Student: An aspartate sits beside a run of valines on one helix of our target, a BHLH domain-containing protein from Apioideae. Here are the sequences.

Target: MKVDEETRGEAYKRSNERLRRKNFADSCSVLQSIVPNLLPKATKERIVSGTIEYIRELEHDISVLEKLKRSISEKLEANSVLFSFGDRGSAVEVRASGGVAFFGIEAEFRRRLVVDIVKVFDKYGVEILAANVAVDEHRRKLVVTVTANVGGGERGKVVIEMIRRDILFV

Starting minibinder: NRIRQFTLIANPELNELPVTLARSGDPDDRVTLVIPGLSRSAQYDILEALSGYIAEGLDPEEAARRLREFVRRLREEEEEEQ

Structure prediction before any mutation:
């Protein structure tokens, strides 16, 4: 009983040292399969340096996404209806329910305004279900309404905010 | 008797883009077109043209006529690119 435990401990120490060497080789192989642009015959030095660059890119991406997430959380805690005003006299109203969002947009007329609005939805891969474009001649503005399939949950909230922000600069 | 709005309703099953042109939003003062499947780039050109027709203040029949002709030219251009 006790002799078996001590013998197991010594075998465990030797197995542990072999496991460390095997783990390093296995880790390099895994990194080659995960990290983009690493060649199949890359040296261990190239594998490590390429991994470090990839990690830095991912950390940057995470930082950007975290800033976006905090900004969205702060705005959505206030109310379910968002009103925004852009520097060019544009106004955006957003209402959302059940994975569908309604965007009411009023902006100064220009020939490509509607195209630029639709391009924002295309940029985020969002399906437009319906749109209406009307002119207000007295104010030389277009009123554009867009009903879009933004998806539910937290992802839908992020997509709504990204579209809203981009529309303000159209 | 001028167009003042247009409405788009997606129909992805038919790959079509129905467009309704209306002067005042009056259901009886409308012209409806169905635009067959074109590239997304051509759809942008159509949206820009419709915005121009609104700015010109065309009546719905004249806007529809210009739109049909414009769509015809876009289809020819896409066929030539292939």

How does the binder meet that aspartate?

Tutor: It is the target's Asp122, and the binder's first helix reaches it with Arg40 and Tyr44. The binder's first strand also pairs, backbone to backbone, with the target strand from Leu129 to Val135. All structures and binding effects here are predictions, and none comes from a measurement.

Student: What does the swap E16R do?

Tutor: Predicted binding is about the same, so the starting design remains the reference, our best so far. Glu16, on the binder's second strand, has no lasting contact, whereas arginine forms salt bridges with the target's Glu57 and Asp61. The charges suit each other, yet bring no net gain.

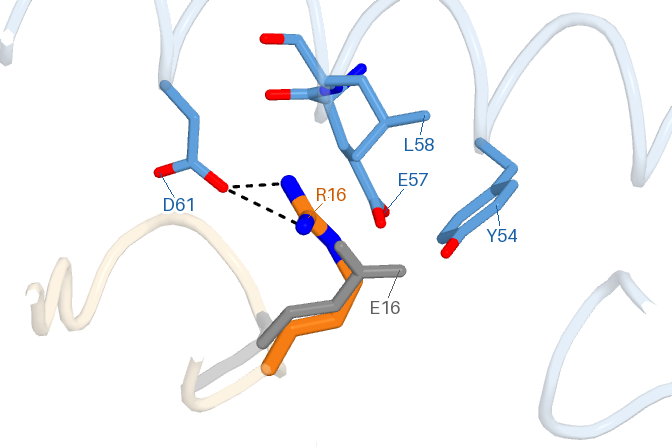
E16R near target Glu57 and Asp61, with the old side chain gray, the new one orange and target residues blue. The close-ups each come from a single predicted structure, whose polar contacts are dashed; some don't hold up in repeat predictions, and the text doesn't count them.

Student: And Y44D+S51R, in the first helix?

Tutor: That variant is a far poorer predicted binder, with no reliable placement on the target. Binder Tyr44 lies against the target's Val115 and Lys119 and hydrogen-bonds to Asp122. Aspartate would remove the ring and bring like charges together. Binder Ser51 only grazes the target's Phe109, Arg111 and Val114, where arginine might be crowded or repelled. Either swap could be responsible.

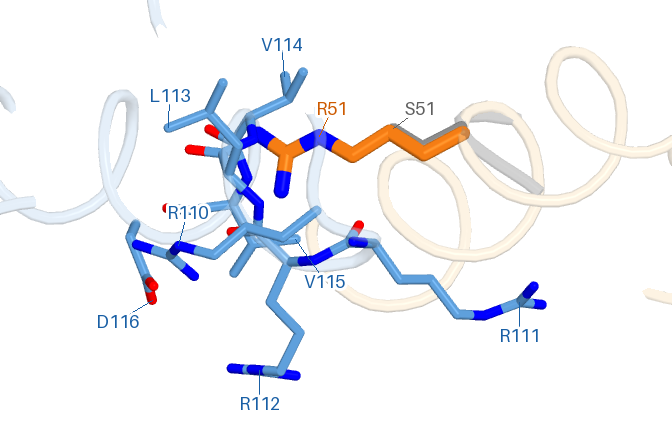
S51R laid onto the reference pose, near target Arg111, Arg112 and Val114.

Student: What about E48H alone?

Tutor: It is predicted to impair binding. Binder Glu48 forms salt bridges with the target's Arg111 and Arg112, while histidine merely brushes Val115. The binder shifts, and its Tyr44 leaves the target's Val115 and Lys119. The acid probably helps hold the helix in position.

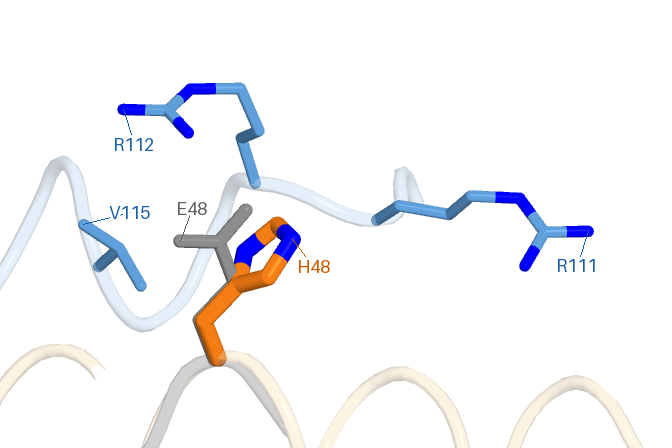
E48H with target Arg111, Arg112 and Val115.

Student: How does L8V+A55V fare?

Tutor: It is computed to be favorable and becomes the reference. Binder Val8 keeps the backbone hydrogen bond to target Ala131, and Val55 rests on target Phe109 as alanine does. Valine suits strands and offers more nonpolar surface than alanine, so either swap could help. Meanwhile, binder Phe6 gains a backbone hydrogen bond to target Asn132, and Glu48 gives up target Arg111 while bonding to the backbone of Arg112.

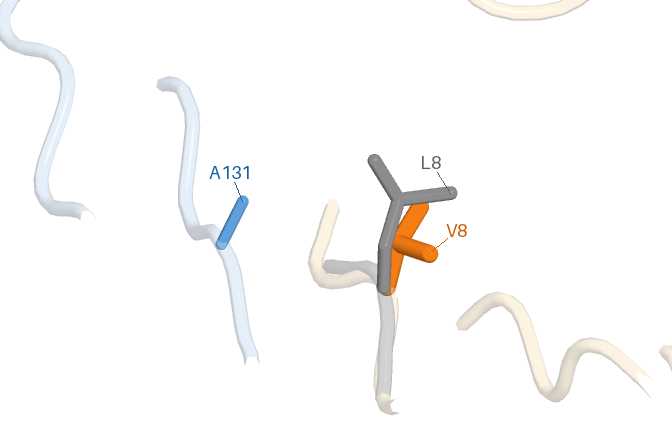
L8V beside target Ala131.

Student: What happens with R4F+F6D, in the first strand?

Tutor: Predicted binding is severely impaired, and no dependable pose emerges. Binder Arg4 has a salt bridge with target Glu137, which phenylalanine cannot make. Binder Phe6 covers target Val133, and aspartate would put a charge against that greasy side chain while also favoring strands less. That seems a likely cost, though the swaps are not separated.

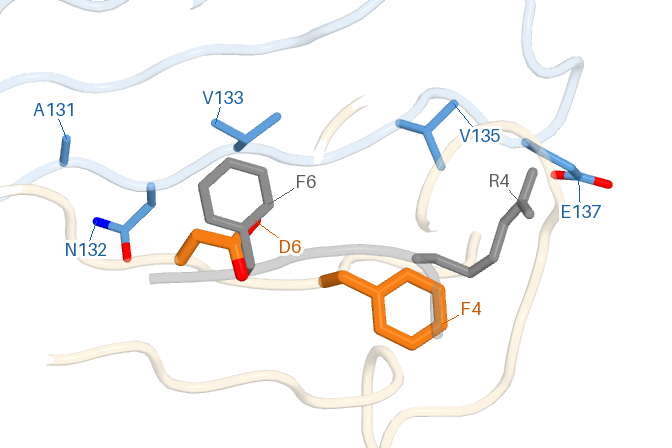
R4F+F6D with target Asn132, Val133, Val135 and Glu137.

Student: And P36R?

Tutor: It is computed to be neutral, and the reference stays. Neither proline nor arginine in this binder loop makes sustained contact with the target, which probably explains the indifference.

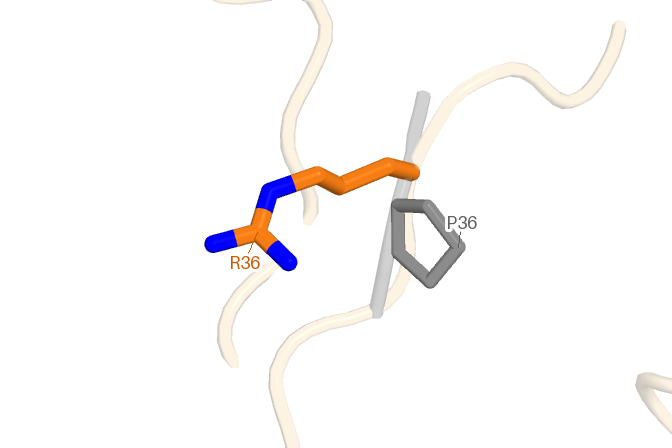
P36R, with no target residue close enough to be drawn.

Student: What comes of R2A+R4G+E16R+P60L?

Tutor: This is a better predicted binder, and all four swaps carry forward. Binder Gly4 loses the salt bridge to target Glu137 but keeps the backbone bond to Val135. Binder Ala2 skims target Arg139, whose hydrogen bonds now reach the binder's Ile3 and Ile54. Removing two arginines may make that positive residue easier to approach. Binder Arg16 lies against target Glu57, and Leu60, in the second helix, stays off the interface. No single swap can take the credit.

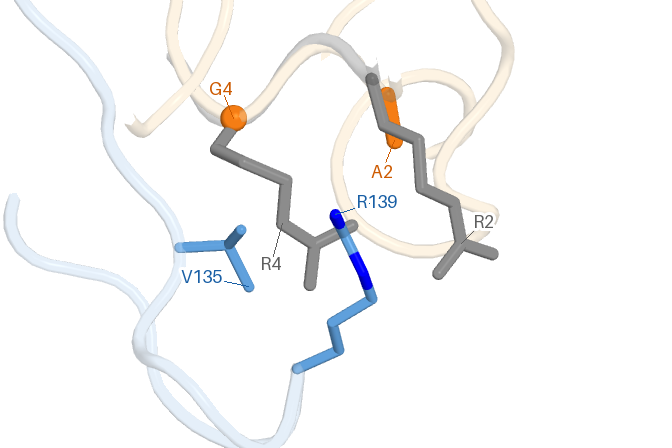
R4G and R2A with target Val135 and Arg139.

Student: How about F6L+A10K+L47M+E48D?

Tutor: That is computed to be strongly unfavorable, leaving the binder's position uncertain. In the reference, binder Phe6 and Ala10 pair with target Val133 and Leu129, Leu47 rests on Val118, and Glu48 holds Arg112. Aspartate keeps the charge but may fall short, while the other swaps reshape nonpolar contacts or add a charge beside them. Strand and helix change together, so the cause is unresolved.

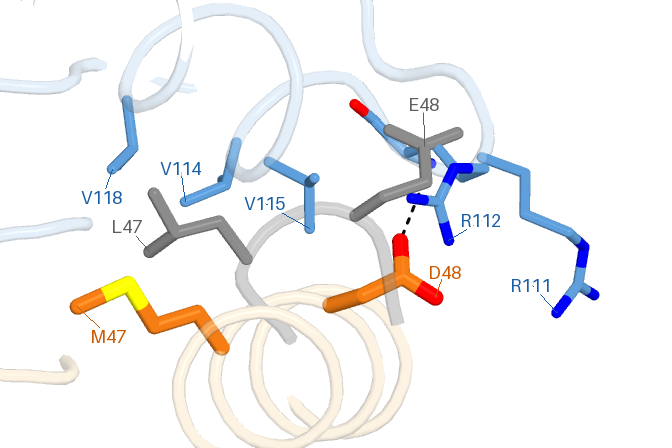
E48D and L47M with target Arg111, Arg112, Val114 and Val118.

Student: What does A10S+Y44R give?

Tutor: A much poorer predicted binder. Binder Ser10 keeps the backbone bond to target Leu129. Arg44 forms a salt bridge with target Asp122 and touches Val118, but lacks tyrosine's packing on Val115 and Lys119. The pose moves, and binder Arg40 loses its own bridge to Asp122. The new arginine may simply displace the existing one, although a cost from serine cannot be excluded.

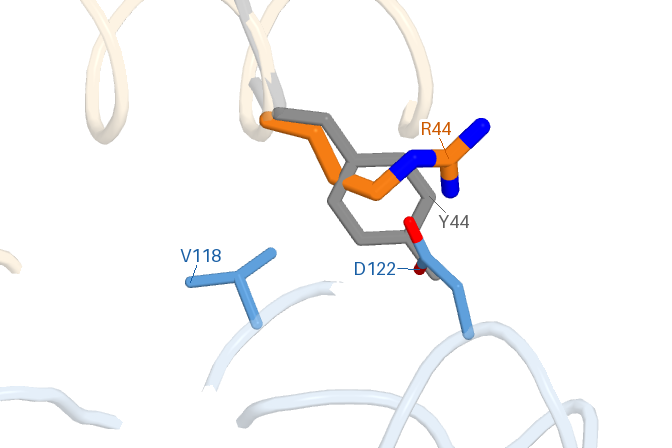
Y44R with target Val118 and Asp122.

Student: And E48Q, which keeps nearly the same shape?

Tutor: It is predicted to impair binding greatly. Glutamine leaves the target's Arg112 and settles against Val115. The binder shifts, losing hydrogen bonds to target Asn132 and Arg139 as well. Since histidine also fares badly here, I infer that this arginine-rich patch prefers a negative charge.

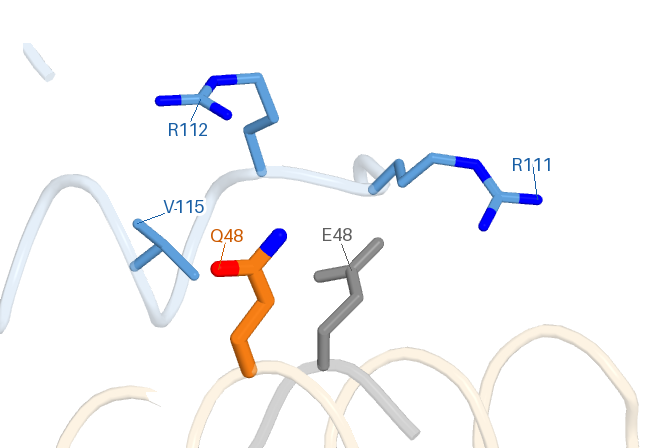
E48Q with target Arg111, Arg112 and Val115.

Student: What is the result of Q5S+F6L+I9L+R40V?

Tutor: The combination is computed to be very unfavorable. Binder Ser5 lacks glutamine's hydrogen bond to target Asn132, and Val40 cannot replace the salt bridge to Asp122. Binder Leu6 preserves phenylalanine's contacts, while position 9 moves from the target's Val64 and Leu65 to Ala130. The lost polar links are plausible causes, but neither is isolated.

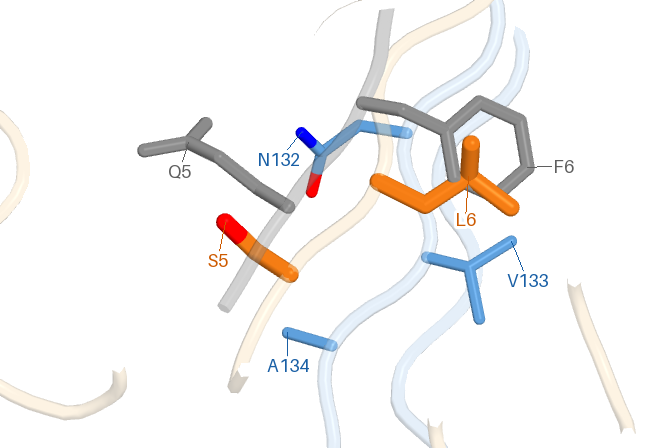
F6L and Q5S with target Asn132, Val133 and Ala134.

Student: What about I9E by itself?

Tutor: Predicted binding hardly changes, so the reference keeps Ile9. Glutamate gives up the packing on the target's Val64 and Leu65 and only brushes Leu129 and Ala130. That packing may matter little, or be offset as binder Ala10 gains contact with target Leu129 and Glu48 trades its other contacts with Arg112 for a salt bridge.

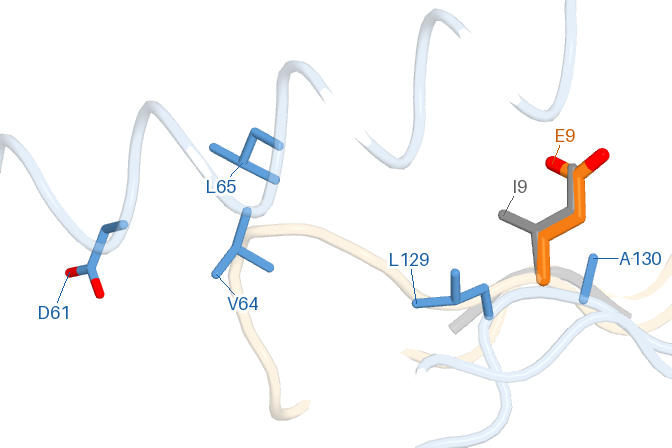
I9E with target Val64, Leu65, Leu129 and Ala130.

Student: And I3Y+A10Q+Y44F+I54N?

Tutor: This variant is a far poorer predicted binder and finds no convincing pose. Binder Phe44 lacks the hydroxyl that bonds to target Asp122, and Asn54 puts a polar group where isoleucine covers target Val133 and Ala134. Binder positions 3 and 10, which hydrogen-bond to target Arg139 and Leu129, also grow larger. We cannot blame the hydroxyl alone.

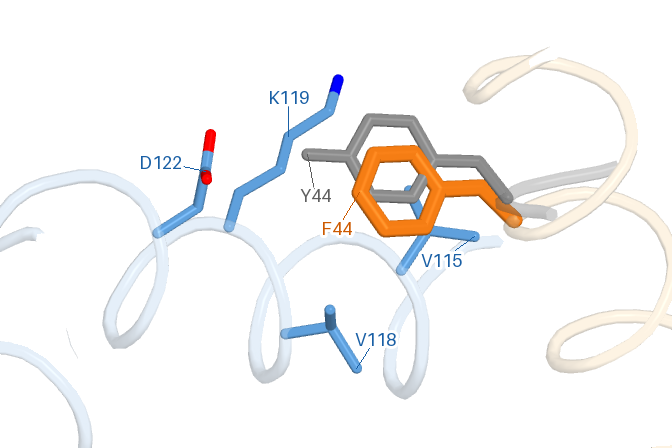
Y44F with target Val115, Val118, Lys119 and Asp122.

Student: How does A10F do?

Tutor: It is predicted to improve binding and becomes the reference. Binder Phe10 retains the backbone bond to target Leu129 and adds packing on Ile128, Leu129 and Ala130. The ring apparently covers a nonpolar patch that alanine is too small to fill, and here the gain belongs to one swap.

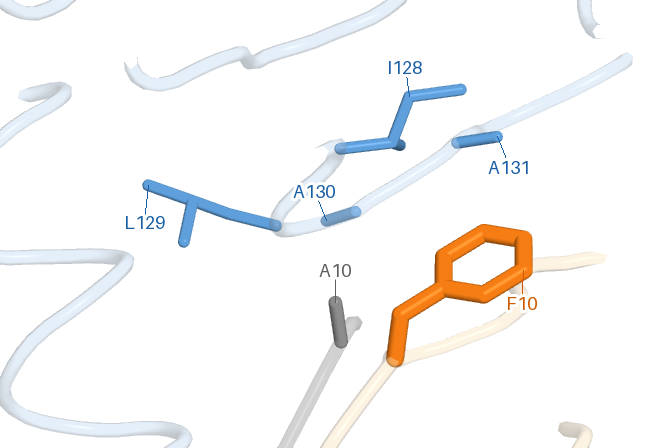
A10F with target Ile128, Leu129 and Ala130.

Student: What of G4V+I9H+R40Y+Y44W?

Tutor: It is computed to be highly unfavorable, with no trustworthy binding arrangement. Binder Tyr40 cannot form a salt bridge with target Asp122, and Trp44 drops the hydroxyl while adding bulk near Val115, Val118 and Lys119. Both links to the aspartate are thus at risk. The binder's strand changes too, at Gly4 beside target Val135 and at Ile9, now against Asp61, so the blame may be shared.

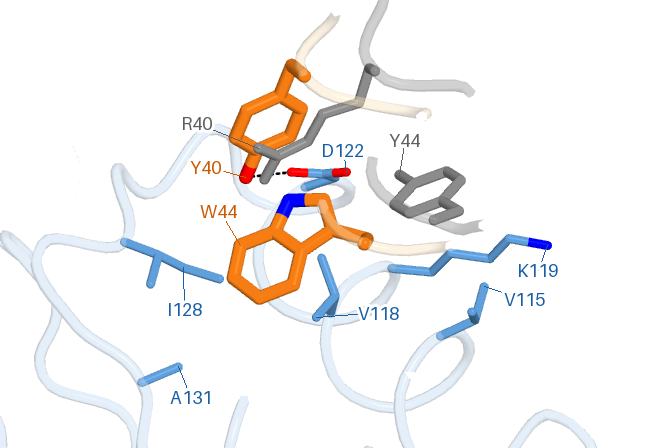
Y44W and R40Y with target Val115, Val118, Lys119 and Asp122.

Student: And P12E+V34I?

Tutor: Predicted binding stays level, and neither swap is kept. In a binder loop, position 12 only grazes target Glu127 with either side chain. Val34, on the third strand, skims the target's Pro36, Asn37 and Glu57, and isoleucine makes no lasting contact. Both positions seem peripheral.

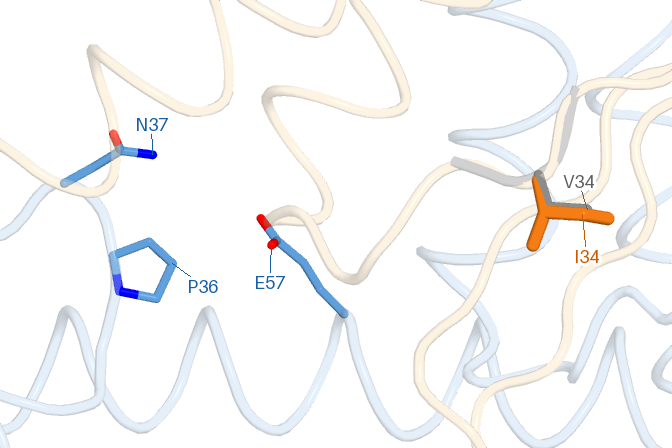
V34I with target Pro36, Asn37 and Glu57.

Student: Which design is best overall?

Tutor: The one carrying R2A+R4G+L8V+A10F+E16R+A55V+P60L. It is a far better predicted binder than the start, with a confidently modelled interface.

Final sequence: NAIGQFTVIFNPELNRLPVTLARSGDPDDRVTLVIPGLSRSAQYDILEALSGYIVEGLDLEEAARRLREFVRRLREEEEEEQ

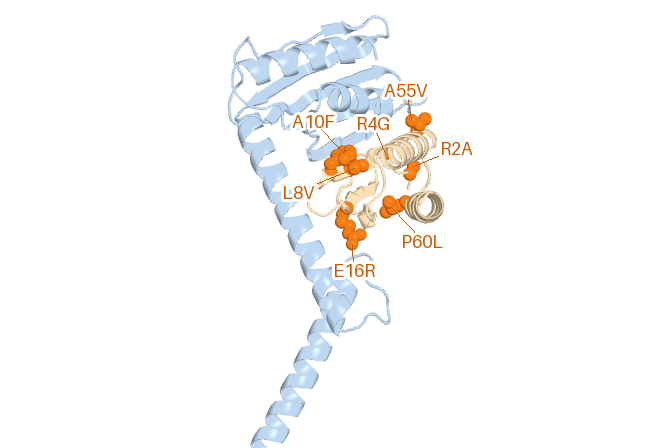
The final complex, with the target pale blue, the binder pale orange and side chains that differ from the start as orange spheres.

Student: So what does this target want from a binder?

Tutor: The predictions favor a paired strand with a helix anchored beside it. Binder positions 4, 6, 8 and 10 bond to the target's backbone from Val135 to Leu129. Along that strand, the best design has Gln5 and Thr7 hydrogen-bonding to target Asn132, Phe6 covering Val133, and Phe10 over Ile128 to Ala130. That last ring is the clearest single gain.

On the binder's helix, they favor Glu48 facing target Arg112, the best-supported charge preference. They also favor keeping Arg40 and Tyr44 at target Asp122, with nonpolar Leu47, Ile54 and Val55 against the target's valines and Phe109. Small residues at binder positions 2 and 4 may help near target Arg139. Those preferences are less certain, because they rest on combined swaps.

The predictions argue against neutralizing binder Glu48 and, more tentatively, against replacing Tyr44 or putting polar groups at positions 6 and 54. Expect little from peripheral loops, or from adding a salt bridge merely because an opposite charge is within reach.